The target is the bacterial spore germination immunoglobulin-like domain-containing protein.

Target sequence: MKLTVLSLGFVLLSGWLTNPHIASSSIPVEPSPAQQSVLVDGLPVPIPEYSNELFQNVTVQKIGEDKYAVQGKARVFEGVIDYVVEDGHNELAKGTAKADKAAPGWGEFHFLLQVKKAEPNSTLILVLFEESGKDDGQRLAELPIALPER

Starting binder sequence: SFEDGLTPREKELYKKYKKLAKKFEYVQKNDQSLEELEKFKKEIDKLEDEINEEMEAQIVPSKFLLQMLISVVKIGEYLKEEIEKKEEEQQ

Predicted starting complex, target first:
Amino acid sequence: MKLTVLSLGFVLLSGWLTNPHIASSSIPVEPSPAQQSVLVDGLPVPIPEYSNELFQNVTVQKIGEDKYAVQGKARVFEGVIDYVVEDGHNELAKGTAKADKAAPGWGEFHFLLQVKKAEPNSTLILVLFEESGKDDGQRLAELPIALPER
Amino acid sequence: SFEDGLTPREKELYKKYKKLAKKFEYVQKNDQSLEELEKFKKEIDKLEDEINEEMEAQIVPSKFLLQMLISVVKIGEYLKEEIEKKEEEQQ
Repeated sequence: MKLTVLSLGFVLLSGWLTNPHIASSSIPVEPSPAQQSVLVDGLPVPIPEYSNELFQNVTVQKIGEDKYAVQGKARVFEGVIDYVVEDGHNELAKGTAKADKAAPGWGEFHFLLQVKKAEPNSTLILVLFEESGKDDGQRLAELPIALPER
Repeated sequence: SFEDGLTPREKELYKKYKKLAKKFEYVQKNDQSLEELEKFKKEIDKLEDEINEEMEAQIVPSKFLLQMLISVVKIGEYLKEEIEKKEEEQQ
């Protein structure tokens, strides 16, 4: 009963219930923004950001048991971001996401990743990349990200 | 305002979200029965499904949809924990 409620509502409660300037009182105004930290042993720790030559400010936030919010900026052909999720033995997920601008621009992307571990003790790695159209689908600028455990 | 860029479907989802977020504020301040929590959890789960469906339908899913989804999923997790507590109290 102690700090678990605080971690669940850290963003929600501080934004909605404790905001003294909401004129309509009790009526929420905006959805929760992207979280900038998580609690580890009751202490706030910044959410890591990842980058390489084609991806910037990439964050992965665990939001539920098998659900992750993935966001960032990408400079990729047609705005298409390719990804896989691996655990060292299996490819557990594969797909694409779309940024709101194509190369040479930097586009923002926002997507939900849903994936379950094949084995409870495994570490899941999300790999973002651009699939090359002229190198037989070679993966360009691979950005590996360990999925957060909490 | 982020509302200026919302599609009609996003505005509809936001309207549903605002109602449930207001109800969530009440639930956090007032004791609820197990039945009331379970009913609310079902409403939250339904909204989560609708948001997921819209994100899968959009070619470029918006930041707004993801922010709403994050909030809704976290409300659901809170309610799951509260339901488990109530179930233990009824042993």

All structures and effects described here come from computational prediction and scoring, and none has been confirmed by experiment.

## Variant 1: L66R and E77D

Changing the starting binder by L66R and E77D is predicted to be very harmful. L66, on helix 3, lies against target A69, Q71 and H110, while E77 only grazes target I63, G64 and E65. The variant cannot be placed reliably. Burying a charge at position 66 may be responsible, although the changes are not separated. The starting binder remains the working design.

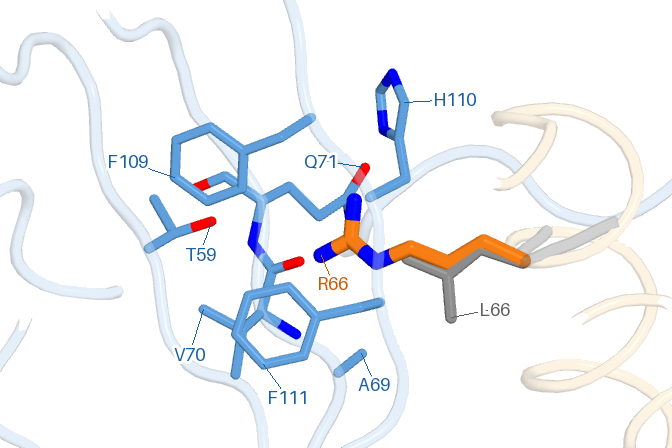
L66R laid onto the earlier pose near target A69, Q71 and H110, with the old side chain gray, the new one orange and target residues blue. The close-ups each come from a single predicted structure, whose polar contacts are dashed; the text goes by what most predictions agree on, which may be fewer bonds.

## Variant 2: K22Q and S71V

The calculation favors K22Q with S71V. On helix 3, S71 hydrogen-bonds to the backbone of target S32, whereas V71 meets target F10 and L13, plausibly good hydrophobic partners for valine. Binder position 22 has no stable contact in either form. As the binder shifts, its Y14 and Y17 leave target P31, and its Q67 leaves target P33. Both changes enter the working design.

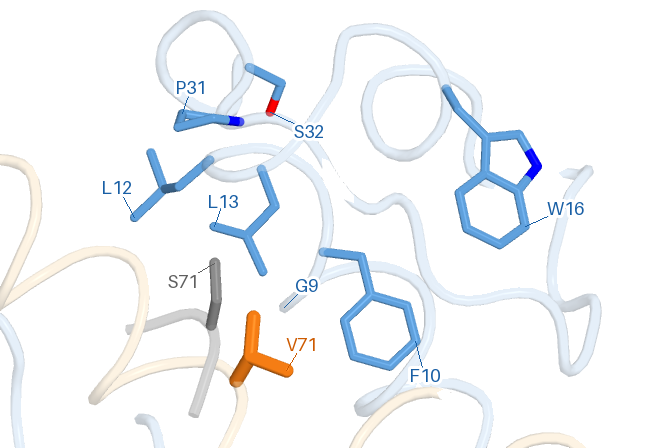
S71V with target F10, L13 and S32.

## Variant 3: P61V and V73T

Together, P61V and V73T are predicted to boost binding. In the loop before helix 3, V61 rests against target H110, which proline only brushed. T73 keeps the valine's contact with target I63 but not with K67, and in the adjusted pose binder I59 reaches target K98. Closer packing of the loop may explain the gain. Both changes are carried forward.

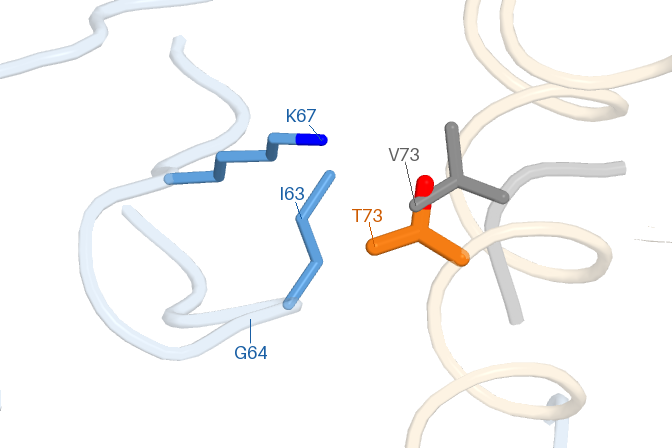
V73T with target I63, G64 and K67.

## Variant 4: L66V and I75F

The variant carrying L66V and I75F is far inferior by the score. V66 retains target H110 but loses A69 and Q71. The binder adopts a different pose, with F75 against target I27, whereas I75 lightly touched target L13. Either the shorter or the bulkier side chain could be responsible, and neither is kept.

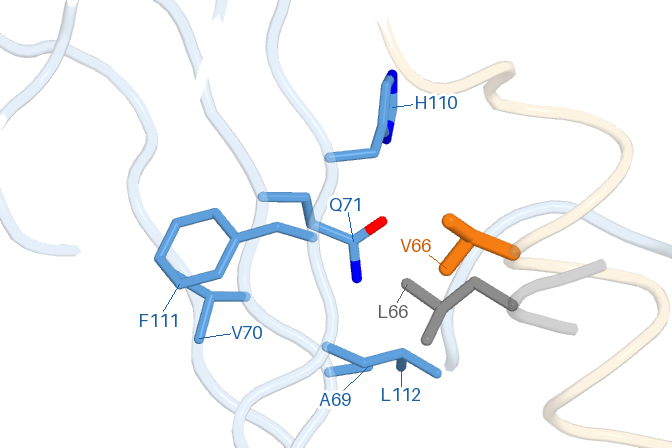
L66V with target A69, Q71, H110 and L112.

## Variant 5: A21N and L66V

Pairing A21N with L66V is strongly disfavored by the calculation. Position 21, on binder helix 1, has no lasting contact before or after. V66 again gives up target A69 and Q71, while binder V60 loses target A99 and binder V61 loses target H110. The recurrence suggests that valine is too short for this site.

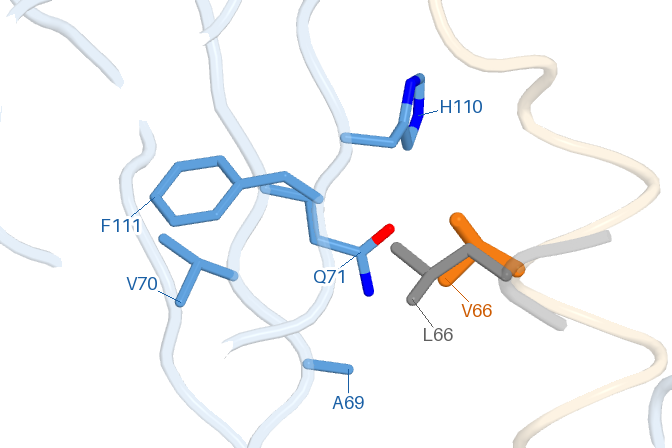
L66V beside target A69, V70, Q71 and H110.

## Variant 6: M55L and F64D

For M55L with F64D, the predicted effect is strongly negative. L55 sits more fully against target L112 than methionine did, but D64 loses the phenylalanine's contact with target V29. In the shifted pose, binder N52 and E56 replace E48 as partners of target K67, and the backbone of binder V61 hydrogen-bonds to target H110. Binder I59 and V60 leave target K98. The new contacts apparently cannot offset those lost.

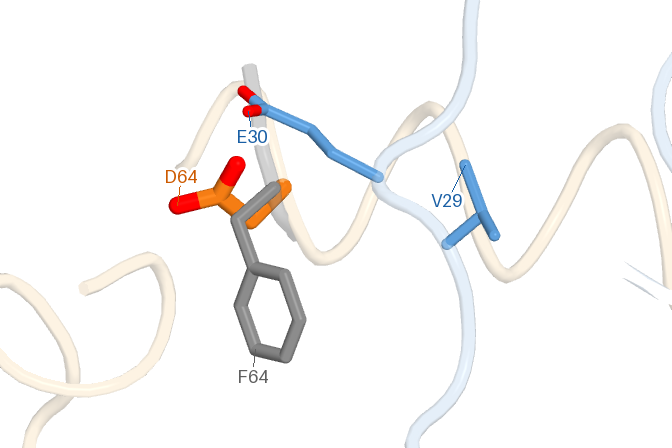
F64D with target V29 and E30.

## Variant 7: K29Y and V60L

K29Y and V60L are predicted to diminish binding sharply. Binder K29 has no persistent contact, whereas V60 nestles against target K98, A99 and D100. No reliable arrangement emerges for the variant, so crowding by the longer leucine is only a possible explanation.

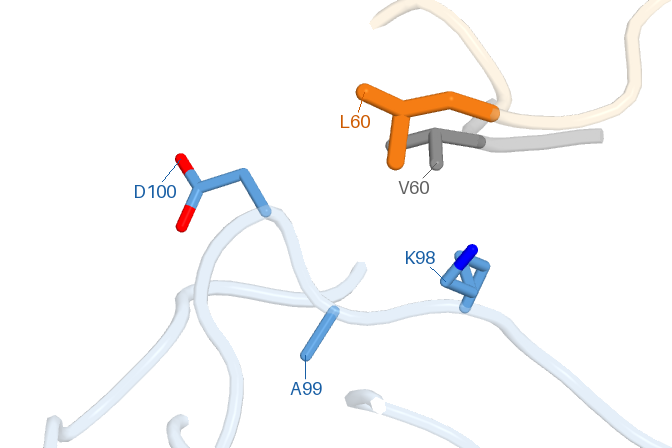
V60L with target K98, A99 and D100.

## Variant 8: F2K, F64W and I70L

Combining F2K, F64W and I70L is predicted to be very harmful. In the working design, F2 skims target V29, F64 rests on it, and I70 covers target I63 and A69. The variant's placement is uncertain. Positions 64 and 70 remain hydrophobic, so shape may matter there, but the new charge at position 2 cannot be excluded.

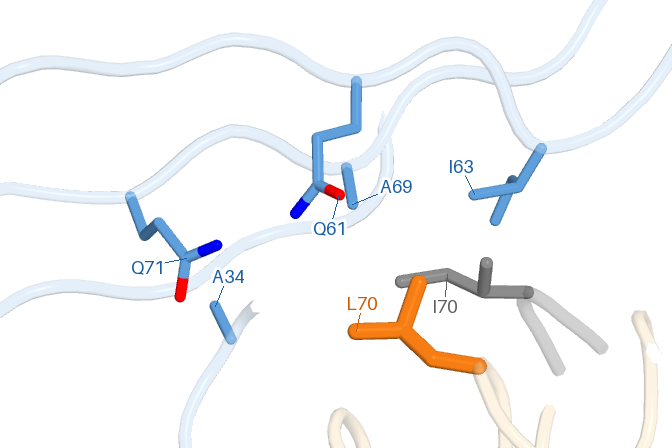
I70L with target Q61, I63 and A69.

## Variant 9: A21W and E25I

With A21W and E25I, the binder is inferior by the score. W21 reaches from helix 1 to target L12, E30 and P31, where alanine had no stable partner, and position 25 stays out of steady contact. The pose moves, but the contacts do not explain the decline.

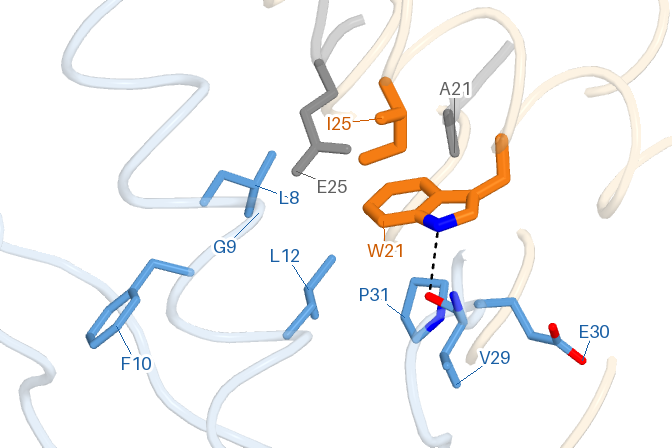
A21W and E25I with target L12, E30 and P31.

## Variant 10: F2L and L66V

The calculation heavily disfavors F2L with L66V. Binder position 2 loses its marginal contact with target V29, V66 holds only target H110, and binder V61 separates from that histidine. L66V has now accompanied large losses alongside different changes, making it the likely cause.

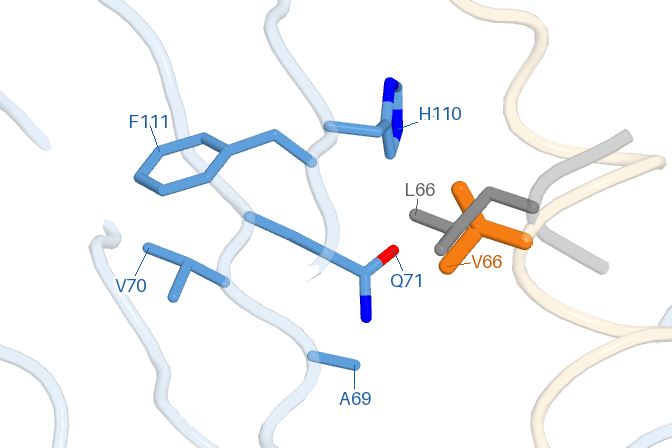
L66V near target A69, Q71, H110 and F111.

## Variant 11: N52T and M68K

N52T and M68K are predicted to be harmless, though without benefit. On helix 2, T52 grazes target L112, as asparagine did, and also Q114. K68 just reaches target P31, whereas M68 had no regular partner. Such glancing contacts probably contribute little, and the working design is unchanged.

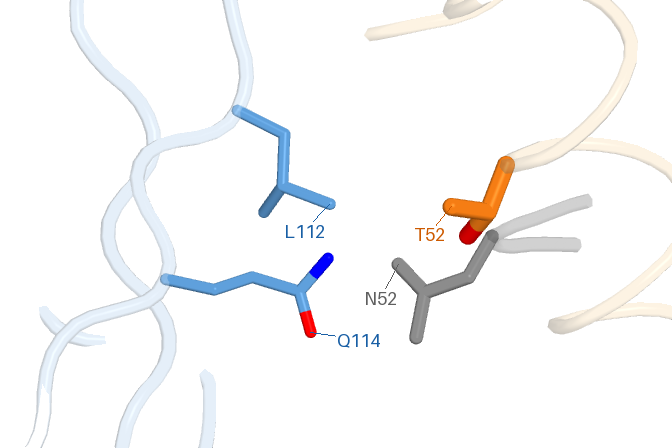
N52T with target L112 and Q114.

## Variant 12: N52I, I59E and L66Y

The predicted effect of N52I, I59E and L66Y is positive. I52 turns a light touch on target L112 into hydrophobic packing. E59 still lies along target K98 and adds a salt bridge to it. Y66 preserves the leucine's contacts with target A69, Q71 and H110, extends to V70, and hydrogen-bonds to the A69 backbone. Each change could contribute, and all three join the working design.

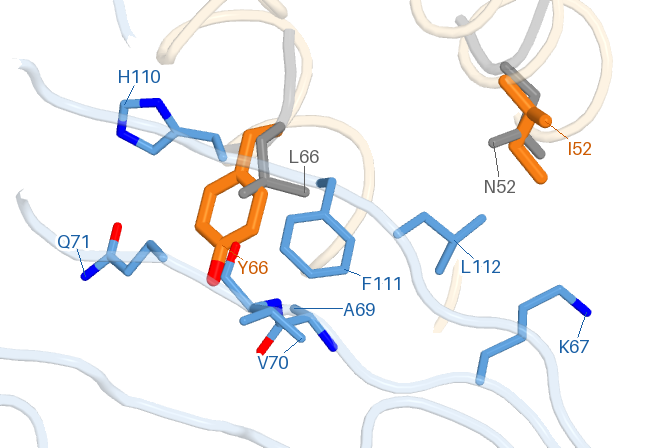
L66Y and N52I with target A69, V70, Q71, H110 and L112.

## Variant 13: Y66Q and Y78L

Introducing Y66Q and Y78L is predicted to diminish binding greatly. The variant has no dependable pose. Since binder Y78 makes no sustained target contact, losing the ring of Y66 from the target's strands seems the likelier cause, although an effect of Y78L on the binder's fold is possible.

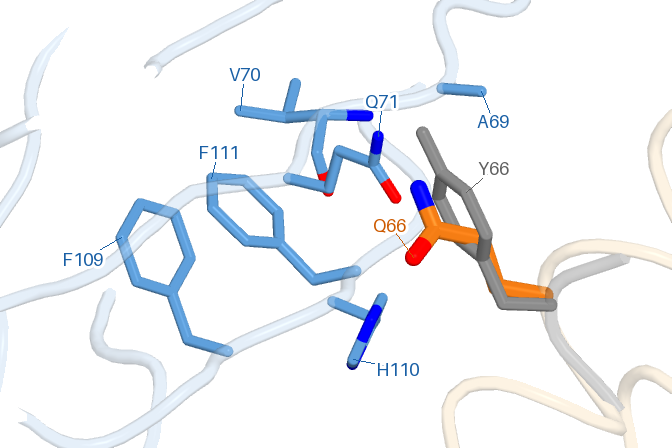
Y66Q laid onto the earlier pose near target A69, Q71 and H110.

## Variant 14: V60W and E77I

V60W with E77I is far inferior to the working design by the score. Beforehand, V60 fits against target K98, A99 and D100, and E77 lies on target G64; afterwards the binder cannot be positioned with confidence. Tryptophan, like leucine, may be too large at position 60, but removing the acidic side chain at 77 could also matter.

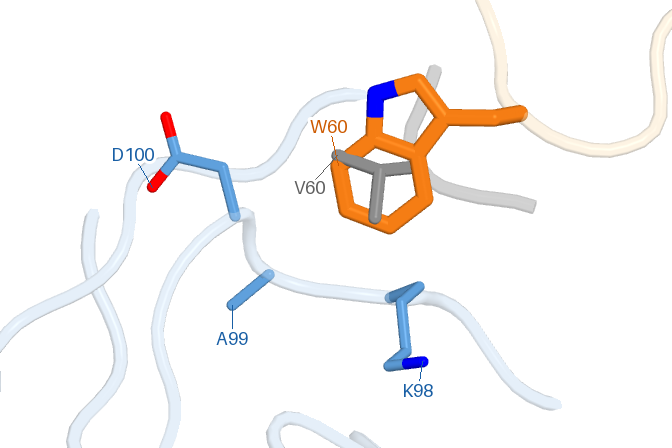
V60W with target K98, A99 and D100.

## Variant 15: Y66F and K74R

For Y66F with K74R, the predicted effect is roughly neutral. F66 loses the hydrogen bond to target A69 but keeps the ring's packing and adds target F111. R74 retains the lysine's hydrogen bond to target Q61 and contact with I63, and adds a hydrogen bond to the target K62 backbone. The ring thus appears more important than its hydroxyl, unless arginine compensates. Neither change is adopted.

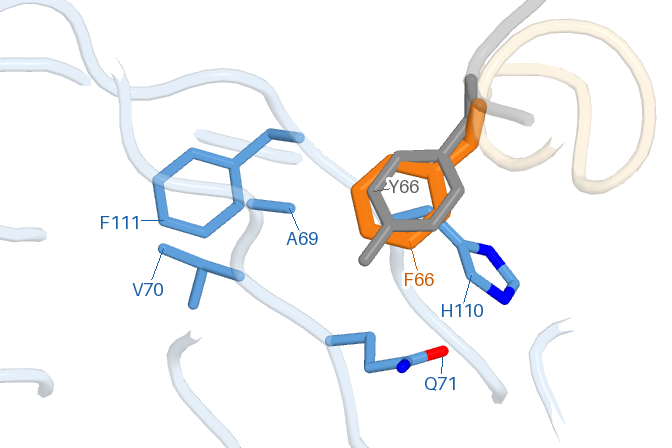
Y66F with target A69, V70, Q71, H110 and F111.

## The resulting design and the target's preferences

The best design carries K22Q, N52I, I59E, P61V, L66Y, S71V and V73T. It is far superior to the start by the score, and its interface is predicted with confidence.

Final binder sequence: SFEDGLTPREKELYKKYKKLAQKFEYVQKNDQSLEELEKFKKEIDKLEDEIIEEMEAQEVVSKFLYQMLIVVTKIGEYLKEEIEKKEEEQQ

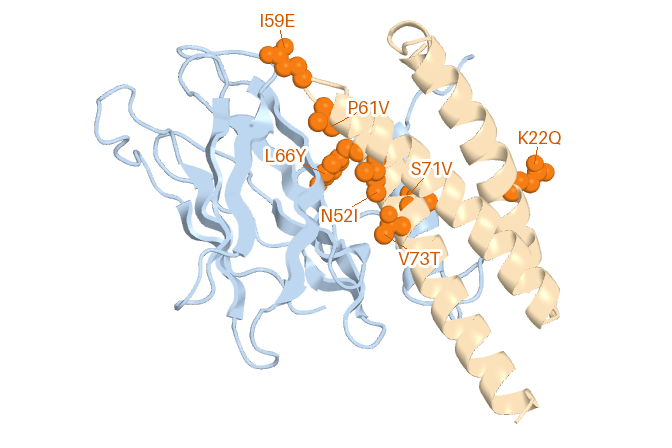
The final complex, with the target pale blue, the binder pale orange and side chains that differ from the start as orange spheres.

The predictions favor a binder that lays helix 3 across the target's strands. Position 66 appears to need a large hydrophobic side chain, with tyrosine or phenylalanine covering target A69, V70, Q71 and H110. Nearby, binder L69, I70 and T73 cover target I63, and a hydrophobic I52 meets target L112. In the binder's loop, compact valines suit position 60, against target K98 to D100, and position 61, which shares target H110 with binder K63.

Polar partners surround this core: binder E48, E59 and K80 form salt bridges with target K67, K98 and E65, respectively, and lysine or arginine at 74 hydrogen-bonds to target Q61.

The predictions argue against short, polar or charged side chains at binder position 66 and larger ones at 60. More tentatively, since no change is tested alone, they favor leaving binder F64, I70 and E77 in place and avoiding extra bulk at position 21.